# Shaping a nanobody against a fibrinogen C-terminal domain

The site on this fibrinogen C-terminal domain-containing protein from Drosophila gunungcola mixes grease with charge. Its strands expose hydrophobic L50, L64 and M156 alongside H62, acidic E48 and basic R151 and R158, while loops add E66 and the stretch from S86 to L88. A binder has to cover the nonpolar surface without stranding the polar groups.

Target sequence: MTIQKRFDGSLSFDRKWEDYKIGFGHIQSEFFIGLEAINRITERHQHELLISITDINGQSAHALYENFQIGRENEGYALKSLGKYSGLAGDFLSHQLHKKFTTLDKNNDANYNLNCARDGNGGYWYNGCMDKNLNAKYYASGFPWGQTMLRSIIMMIRPK

Starting nanobody: QVQLQESGGGLVQAGGSLRLSCKASGITFSRYTMTWYRQAPGKERELVALITSDGRIFTVDSVKGRFTISRDNVQNTVYLEMNNLKPEDTAVYYCNAEESSRGLSYWGQGTQVTVSS

Computed backbone of the complex, before any changes:
């Protein structure tokens, strides 16, 4: 099951809490399925998370997390578990473990002097302001990713 | 030397079927995650299907139910069974082998699949 796609920047990820909660975009194009849907699916049964990334040079890699779960809305949709990591994309989510989701209009970041979702950076499980954010602002050629740019991502879950 | 060799591509009419193979040499195949990617003209390379070393499968929604990835660790081969092919499936299909604990990734040269309407 695909829960997010980005590949051309046609859809803004600079969204408020309610949009991230219910989902936005279209499943045949760019989209985010919604935090509420992800919580309901991952709370019911253990799921694995696959994240496939492709950089602006066409190089592709994946990250696989063997026990992906997020909390309920009253828990800030916190990243509750990830399980064992594998893949060559790099482990860019484990530092976000147990962090609540933050949007431009709802700051749940425990490091509190900043709302890292401002300035177009999108909602995310922030742990301070990071340089590897799947929901970062999409420019003409892609979005920032550490020392490079990503052109596309696909996030998928499967029941274990 | 490590080599991934794709085969089984070709020209087929819409609704038809193809079976792609990727034979690996020079690696301990059973340790690798095997992935099929595709790249259509003017488009980015995209994930199609992935199978882990222990047989866990991810398939993109656009081909789910039509394409099946499998592996044979005796023959050191990963397969992509492609059914009910559509013109939008036209692409060069690439095989990738990835071993996370050693940071290793290898690519095949690709095989052309063309689906006529």
């Amino acid at each position: 099951m695909t829960i997010q796609k980005r590949f051309d920047g046609s859809l803004s990820f600079d969204r408020k809490w309610e949009d991230y909660k219910i989902g936005f975009g279209h499943i045949q194009s760019e989209f985010f399925i919604g935090l509420e849907a992800i919580n309901r699916i991952t709370e019911r049964h253990q799921h694995e998370l696959l994240i496939s990334i492709t950089d602006i040079n066409g190089q592709s890699a994946h990250a696989l997390y063997e026990n992906f779960q997020i909390g309920r809305e009253n828990e800030g949709y916190a990243l509750k578990s990830l399980g064992k990591y594998s893949g060559l994309a790099g482990d860019f989510l484990s530092h976000q473990l147990h962090k609540k989701f933050t949007t431009l209009d709802k700051n749940n970041d425990a490091n509190y002097n900043l709302n890292c979702a401002r300035d177009g950076n999108g909602g995310y499980w922030y742990n301070g302001c990071m340089d590897k954010n799947l929901n970062a602002k999409y420019y003409a050629s892609g979005f920032p990713w550490g020392q490079t740019m990503l052109r596309s991502i696909i996030m998928m879950i499967r029941p274990k | 030397q490590v080599q991934l060799q794709e085969s089984g591509g070709g020209l087929v009419q819409a609704g038809g079927s193809l079976r792609l193979s990727c034979k690996a040499s020079g690696i301990t195949f059973s340790r690798y995650t095997m992935t099929w990617y595709r790249q259509a003209p003017g488009k980015e390379r995209e994930l199609v299907a992935l199978i882990t070393s222990d047989g866990r499968i991810f398939t993109v929604d656009s081909v789910k139910g039509r394409f099946t990835i499998s592996r044979d660790n005796v023959q050191n081969t990963v397969y992509l069974e492609m059914n009910n092919l559509k013109p939008e499936d036209t692409a060069v299909y690439y095989c990738n082998a990835e071993e996370s604990s050693r940071g290793l990734s290898y690519w095949g040269q690709g095989t052309q699949v063309t689906v006529s309407s």

Every structure and every effect on binding here is computed, not measured. Numbering runs sequentially along each chain, without an antibody scheme. Changes are always in the binder, and each variant is compared with the incumbent, the best design so far.

## F58->M and S100->V

F58 in CDR2 rests against target L50, L64, M156 and R158. S100 in CDR3 touches target S86 and G87 and hydrogen-bonds to the G87 backbone.

The pair appears highly detrimental to predicted binding, and no reliable pose emerges. Losing the broad ring, the hydroxyl or both could be responsible.

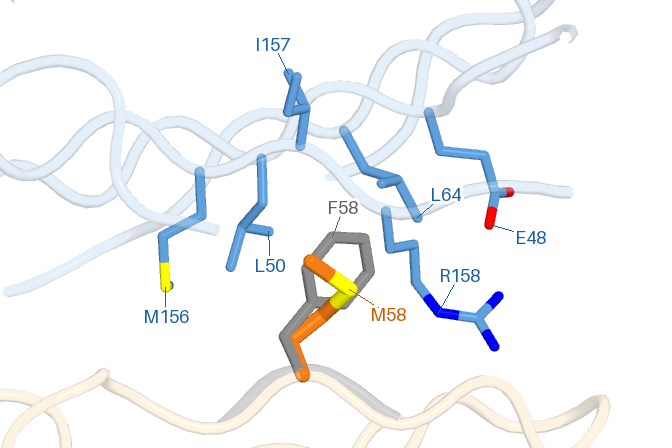
F58->M overlaid on the earlier pose near target L50, L64, M156 and R158, with the old side chain gray, the new one orange and target residues blue. Each close-up shows one of several predicted models, with close polar atoms joined by dashes; a bond that most other predictions lack is treated as absent in the text.

## F58->V and G103->I

F58 again gives up its ring, while G103 in CDR3, which only grazes target L88, gains a branched side chain.

Predicted binding after these changes is much weaker, with the placement uncertain. Valine is probably too short to span the surface F58 covers, though I103 may also interfere.

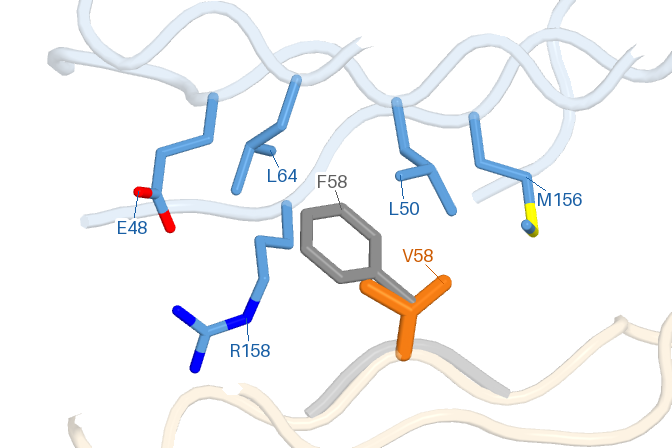
F58->V overlaid on the earlier pose near target L50, L64, M156 and R158.

## I57->T and S100->T

I57 in CDR2 hydrogen-bonds through its backbone to target R158, and S100 lies against the target's S86 and G87.

With both threonines, the binder is expected to bind more tightly, and this variant becomes the incumbent. Both positions keep their contacts. T100 retains a hydroxyl and adds a methyl that may steady it against the loop, but T57 could equally supply the gain.

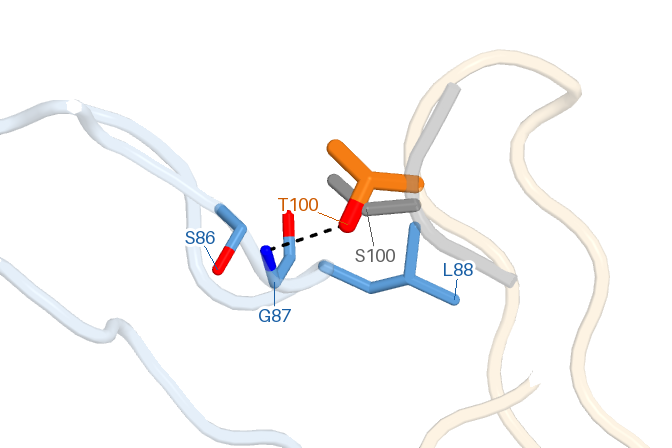
S100->T beside target S86, G87 and L88.

## T33->L and L50->V

T33 in CDR1 contacts target H62. The binder's L50, in CDR2, touches both H62 and the target's own L50.

Together the changes appear very harmful to modelled binding, and the binder finds no convincing position. Both alter the packing around H62, but the contacts do not explain the loss.

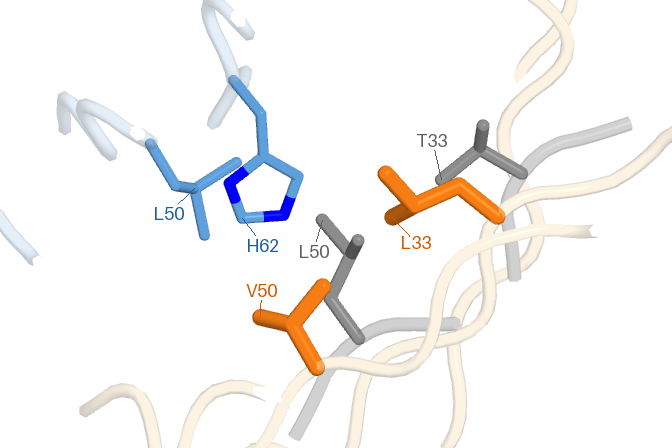
L50->V and T33->L near target L50 and H62.

## R56->H, T59->V, L104->F and S105->I

R56 in CDR2 forms salt bridges with target E48 and E66. T59 skims target M156, and L104 and S105 skim target L88.

Computed binding after these four changes is far weaker, and the pose is unresolved. Histidine is shorter than arginine and mostly neutral, so lost salt bridges are a plausible cause among several.

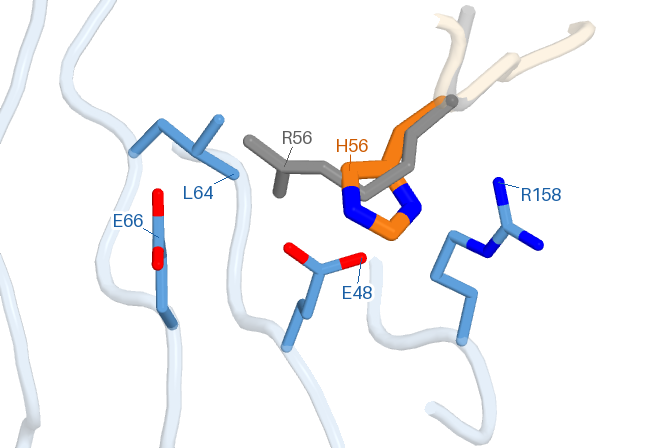
R56->H overlaid on the earlier pose near target E48, E66 and R158.

## R31->T, Y32->F, L50->V and G103->R

R31 and Y32 in CDR1 make no lasting target contact. Binder L50 meets target L50 and H62, and G103 hardly reaches target L88.

With this set, the binder is expected to bind more tightly, making it the incumbent. T31 and F32 stay off the target, V50 keeps only the target L50 contact, and R103 now leans on L88. Arginine's long aliphatic stem may help there, although no single change can take the credit.

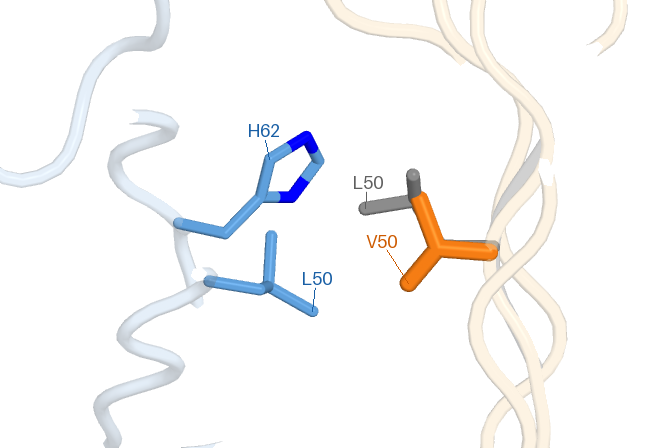
L50->V near target L50 and H62.

## T52->I, R56->Y, T100->L and R103->L

T52 brushes target L64, and R56 pairs with target E48 and E66. On the target's loop, T100 bonds to the G87 backbone and R103 contacts L88.

This more hydrophobic set appears strongly detrimental to predicted binding, leaving no dependable pose. It removes the charge facing the two glutamates and the hydroxyl facing the loop, which extra nonpolar bulk presumably cannot replace.

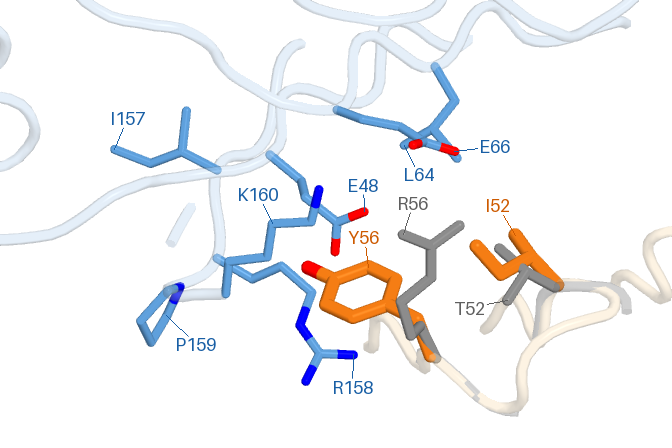
R56->Y and T52->I overlaid on the earlier pose near target E48, L64, E66 and R158.

## F58->M and E99->M

F58 still covers target L50, L64, M156 and R158, while E99 in CDR3 makes only glancing contact with target L88.

Binding after the two changes is predicted to be much weaker, with no settled pose. F58->M has now fared badly with different partners, suggesting that a flexible chain substitutes poorly for a flat ring.

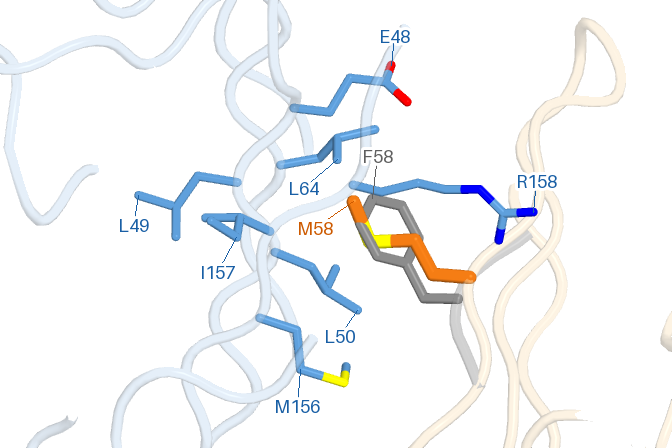
F58->M among target L50, L64, M156 and R158.

## R56->W, T57->V, F58->W and T59->I

In this CDR2 stretch, R56 bridges target E48 and E66, T57's backbone bonds to target R158, F58 covers the hydrophobic patch and T59 grazes target M156.

With the stretch rewritten, the binder is expected to bind far less tightly and cannot be placed reliably. W56 cannot form salt bridges, and two indoles may crowd the site, so W58 cannot be judged separately.

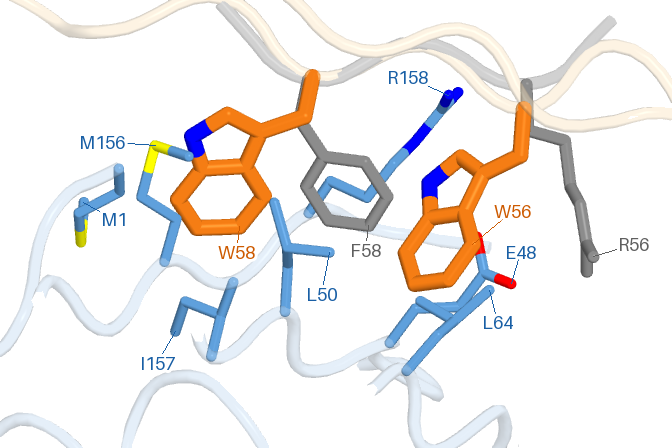
F58->W and R56->W overlaid on the earlier pose near target E48, L50, L64, M156 and R158.

## T33->L

In the incumbent, T33 only just reaches target H62.

This single change appears beneficial to predicted binding and is carried forward. L33 sits against H62, probably because its longer nonpolar side chain closes a gap. The variant contains both L33 and V50, the pair that fared badly earlier, so their effect seems to depend on the changes adopted since at 31, 32 and 103.

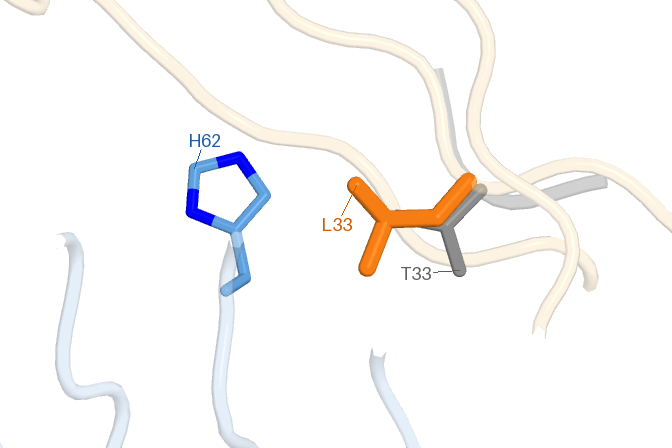
T33->L beside target H62.

## V50->L and T100->S

Both changes restore starting residues. V50 touches target L50, while T100 touches target S86 and G87 and bonds to the G87 backbone.

Modelled binding after the reversions is much weaker, and the pose becomes uncertain. The starting design accommodates both residues, so context presumably matters: leucine at 50 might now crowd L33, or T100's methyl might be missed.

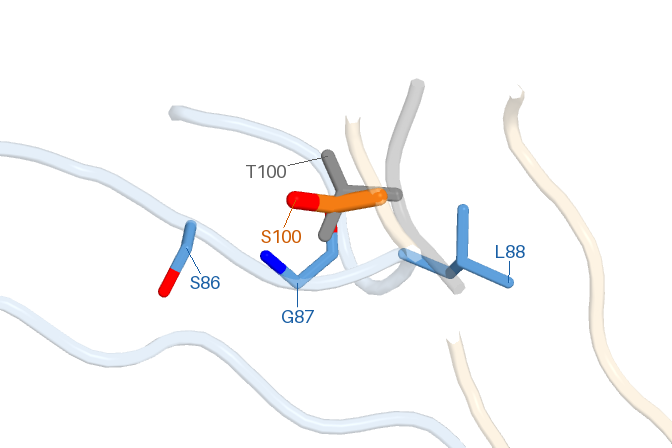
T100->S beside target S86, G87 and L88.

## T31->S, V50->L, T100->G and R103->S

T31 has no steady target contact, V50 meets target L50, and T100 and R103 engage the target's S86 to L88 loop.

With these changes, the binder is expected to bind far less tightly, and no credible pose results. Trimming both CDR3 side chains probably loosens the hold on the loop, though V50->L, shared with the previous variant, is also suspect.

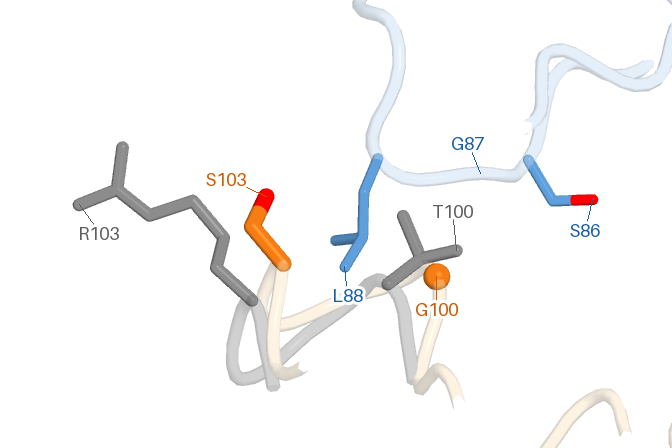
T100->G and R103->S overlaid on the earlier pose near target S86, G87 and L88.

## L33->M and L104->V

L33 rests on target H62, while L104 is at the fringe of target L88.

The pair appears beneficial to computed binding and joins the incumbent. M33 keeps the H62 contact and V104 remains marginal. Elsewhere, V50 gains contact with H62 and R103 loses L88. Flexible methionine may let the binder settle around the histidine, though its effect is not separated from that of V104.

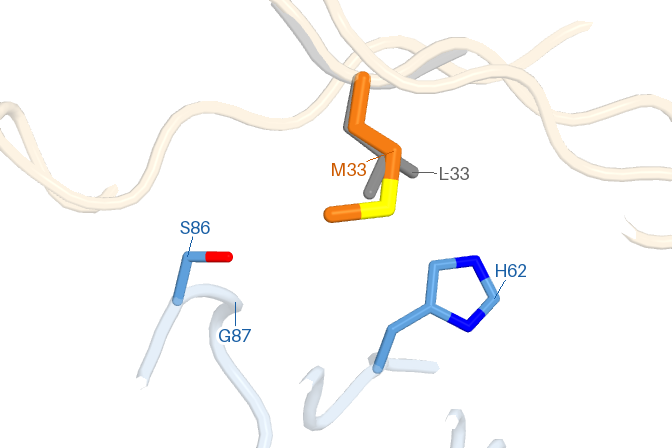
L33->M near target H62, S86 and G87.

## T57->P and F58->Y

T57 by now barely meets target R158, while F58 still lies on target L50, L64, M156 and R158.

Predicted binding after these changes is stronger, and both are kept. P57 regains the backbone hydrogen bond to R158, necessarily through its carbonyl. Y58 preserves the ring's packing and adds a hydrogen bond to target E48. Proline may stiffen the backbone while tyrosine satisfies a charge beside the hydrophobic patch, and either could drive the gain.

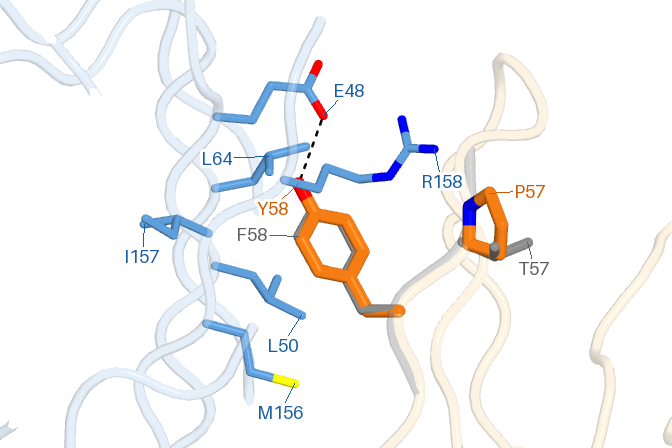
F58->Y and T57->P among target E48, L50, L64, M156 and R158.

## R56->E and E98->V

R56 bridges target E48 and E66 but also sits close to the like charge of target R158. E98 in CDR3 contacts target H62 and L88 and hydrogen-bonds to the L88 backbone.

With both changes, the binder is expected to bind much less tightly, without a trustworthy pose. Any attraction between E56 and R158 is probably outweighed by repulsion from two glutamates, and valine's side chain cannot replace E98's hydrogen bond.

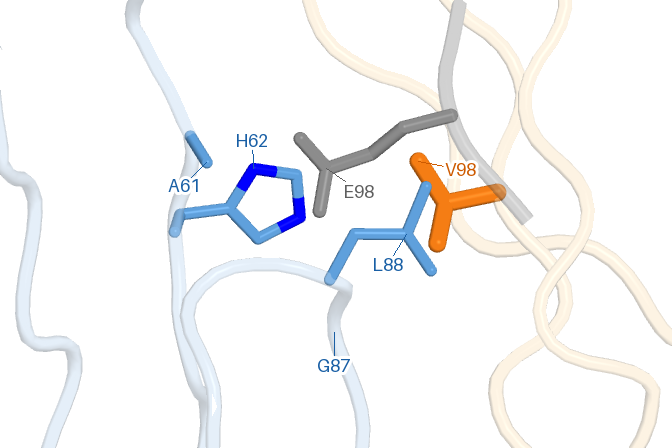
E98->V near target H62, G87 and L88.

## What this target wants

The best design is the variant that introduces P57 and Y58. It also carries T31, F32, M33, V50, T100, R103 and V104, and its predicted binding is far stronger than the start's, with a confidently modelled interface.

Final nanobody: QVQLQESGGGLVQAGGSLRLSCKASGITFSTFMMTWYRQAPGKERELVAVITSDGRPYTVDSVKGRFTISRDNVQNTVYLEMNNLKPEDTAVYYCNAEETSRRVSYWGQGTQVTVSS

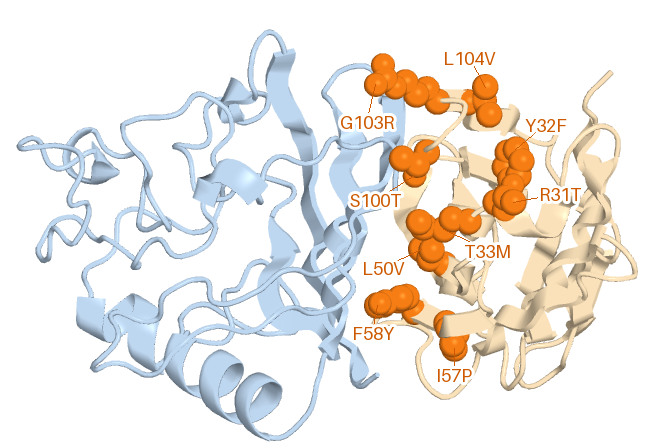
The final complex, with the target pale blue, the binder pale orange and side chains that differ from the start as orange spheres.

The predictions favor a six-membered aromatic ring at binder position 58 over target L50, L64 and M156, with tyrosine also reaching E48. Beside it, they favor arginine at 56 for target E48 and E66, and a backbone at 57 that bonds to target R158.

Around target H62, they favor a longer nonpolar residue at 33, here methionine, with compact V50, while binder T35 supplies a hydrogen bond. The target loop suits polar partners for its backbone: E98 for L88 and a small hydroxyl-bearing residue at 100 for G87. The unaltered framework completes the interface, with binder Y37 on target S60, E44 paired with R151, L47 on I154 and D61 bonded to T2.

The modelled results argue against removing the ring at 58, the positive charge at 56 or the polar groups at 98 and 100, and against restoring leucine at 50 alongside L33. These warnings all come from combined changes, so they mark likely risks without assigning blame to a single residue.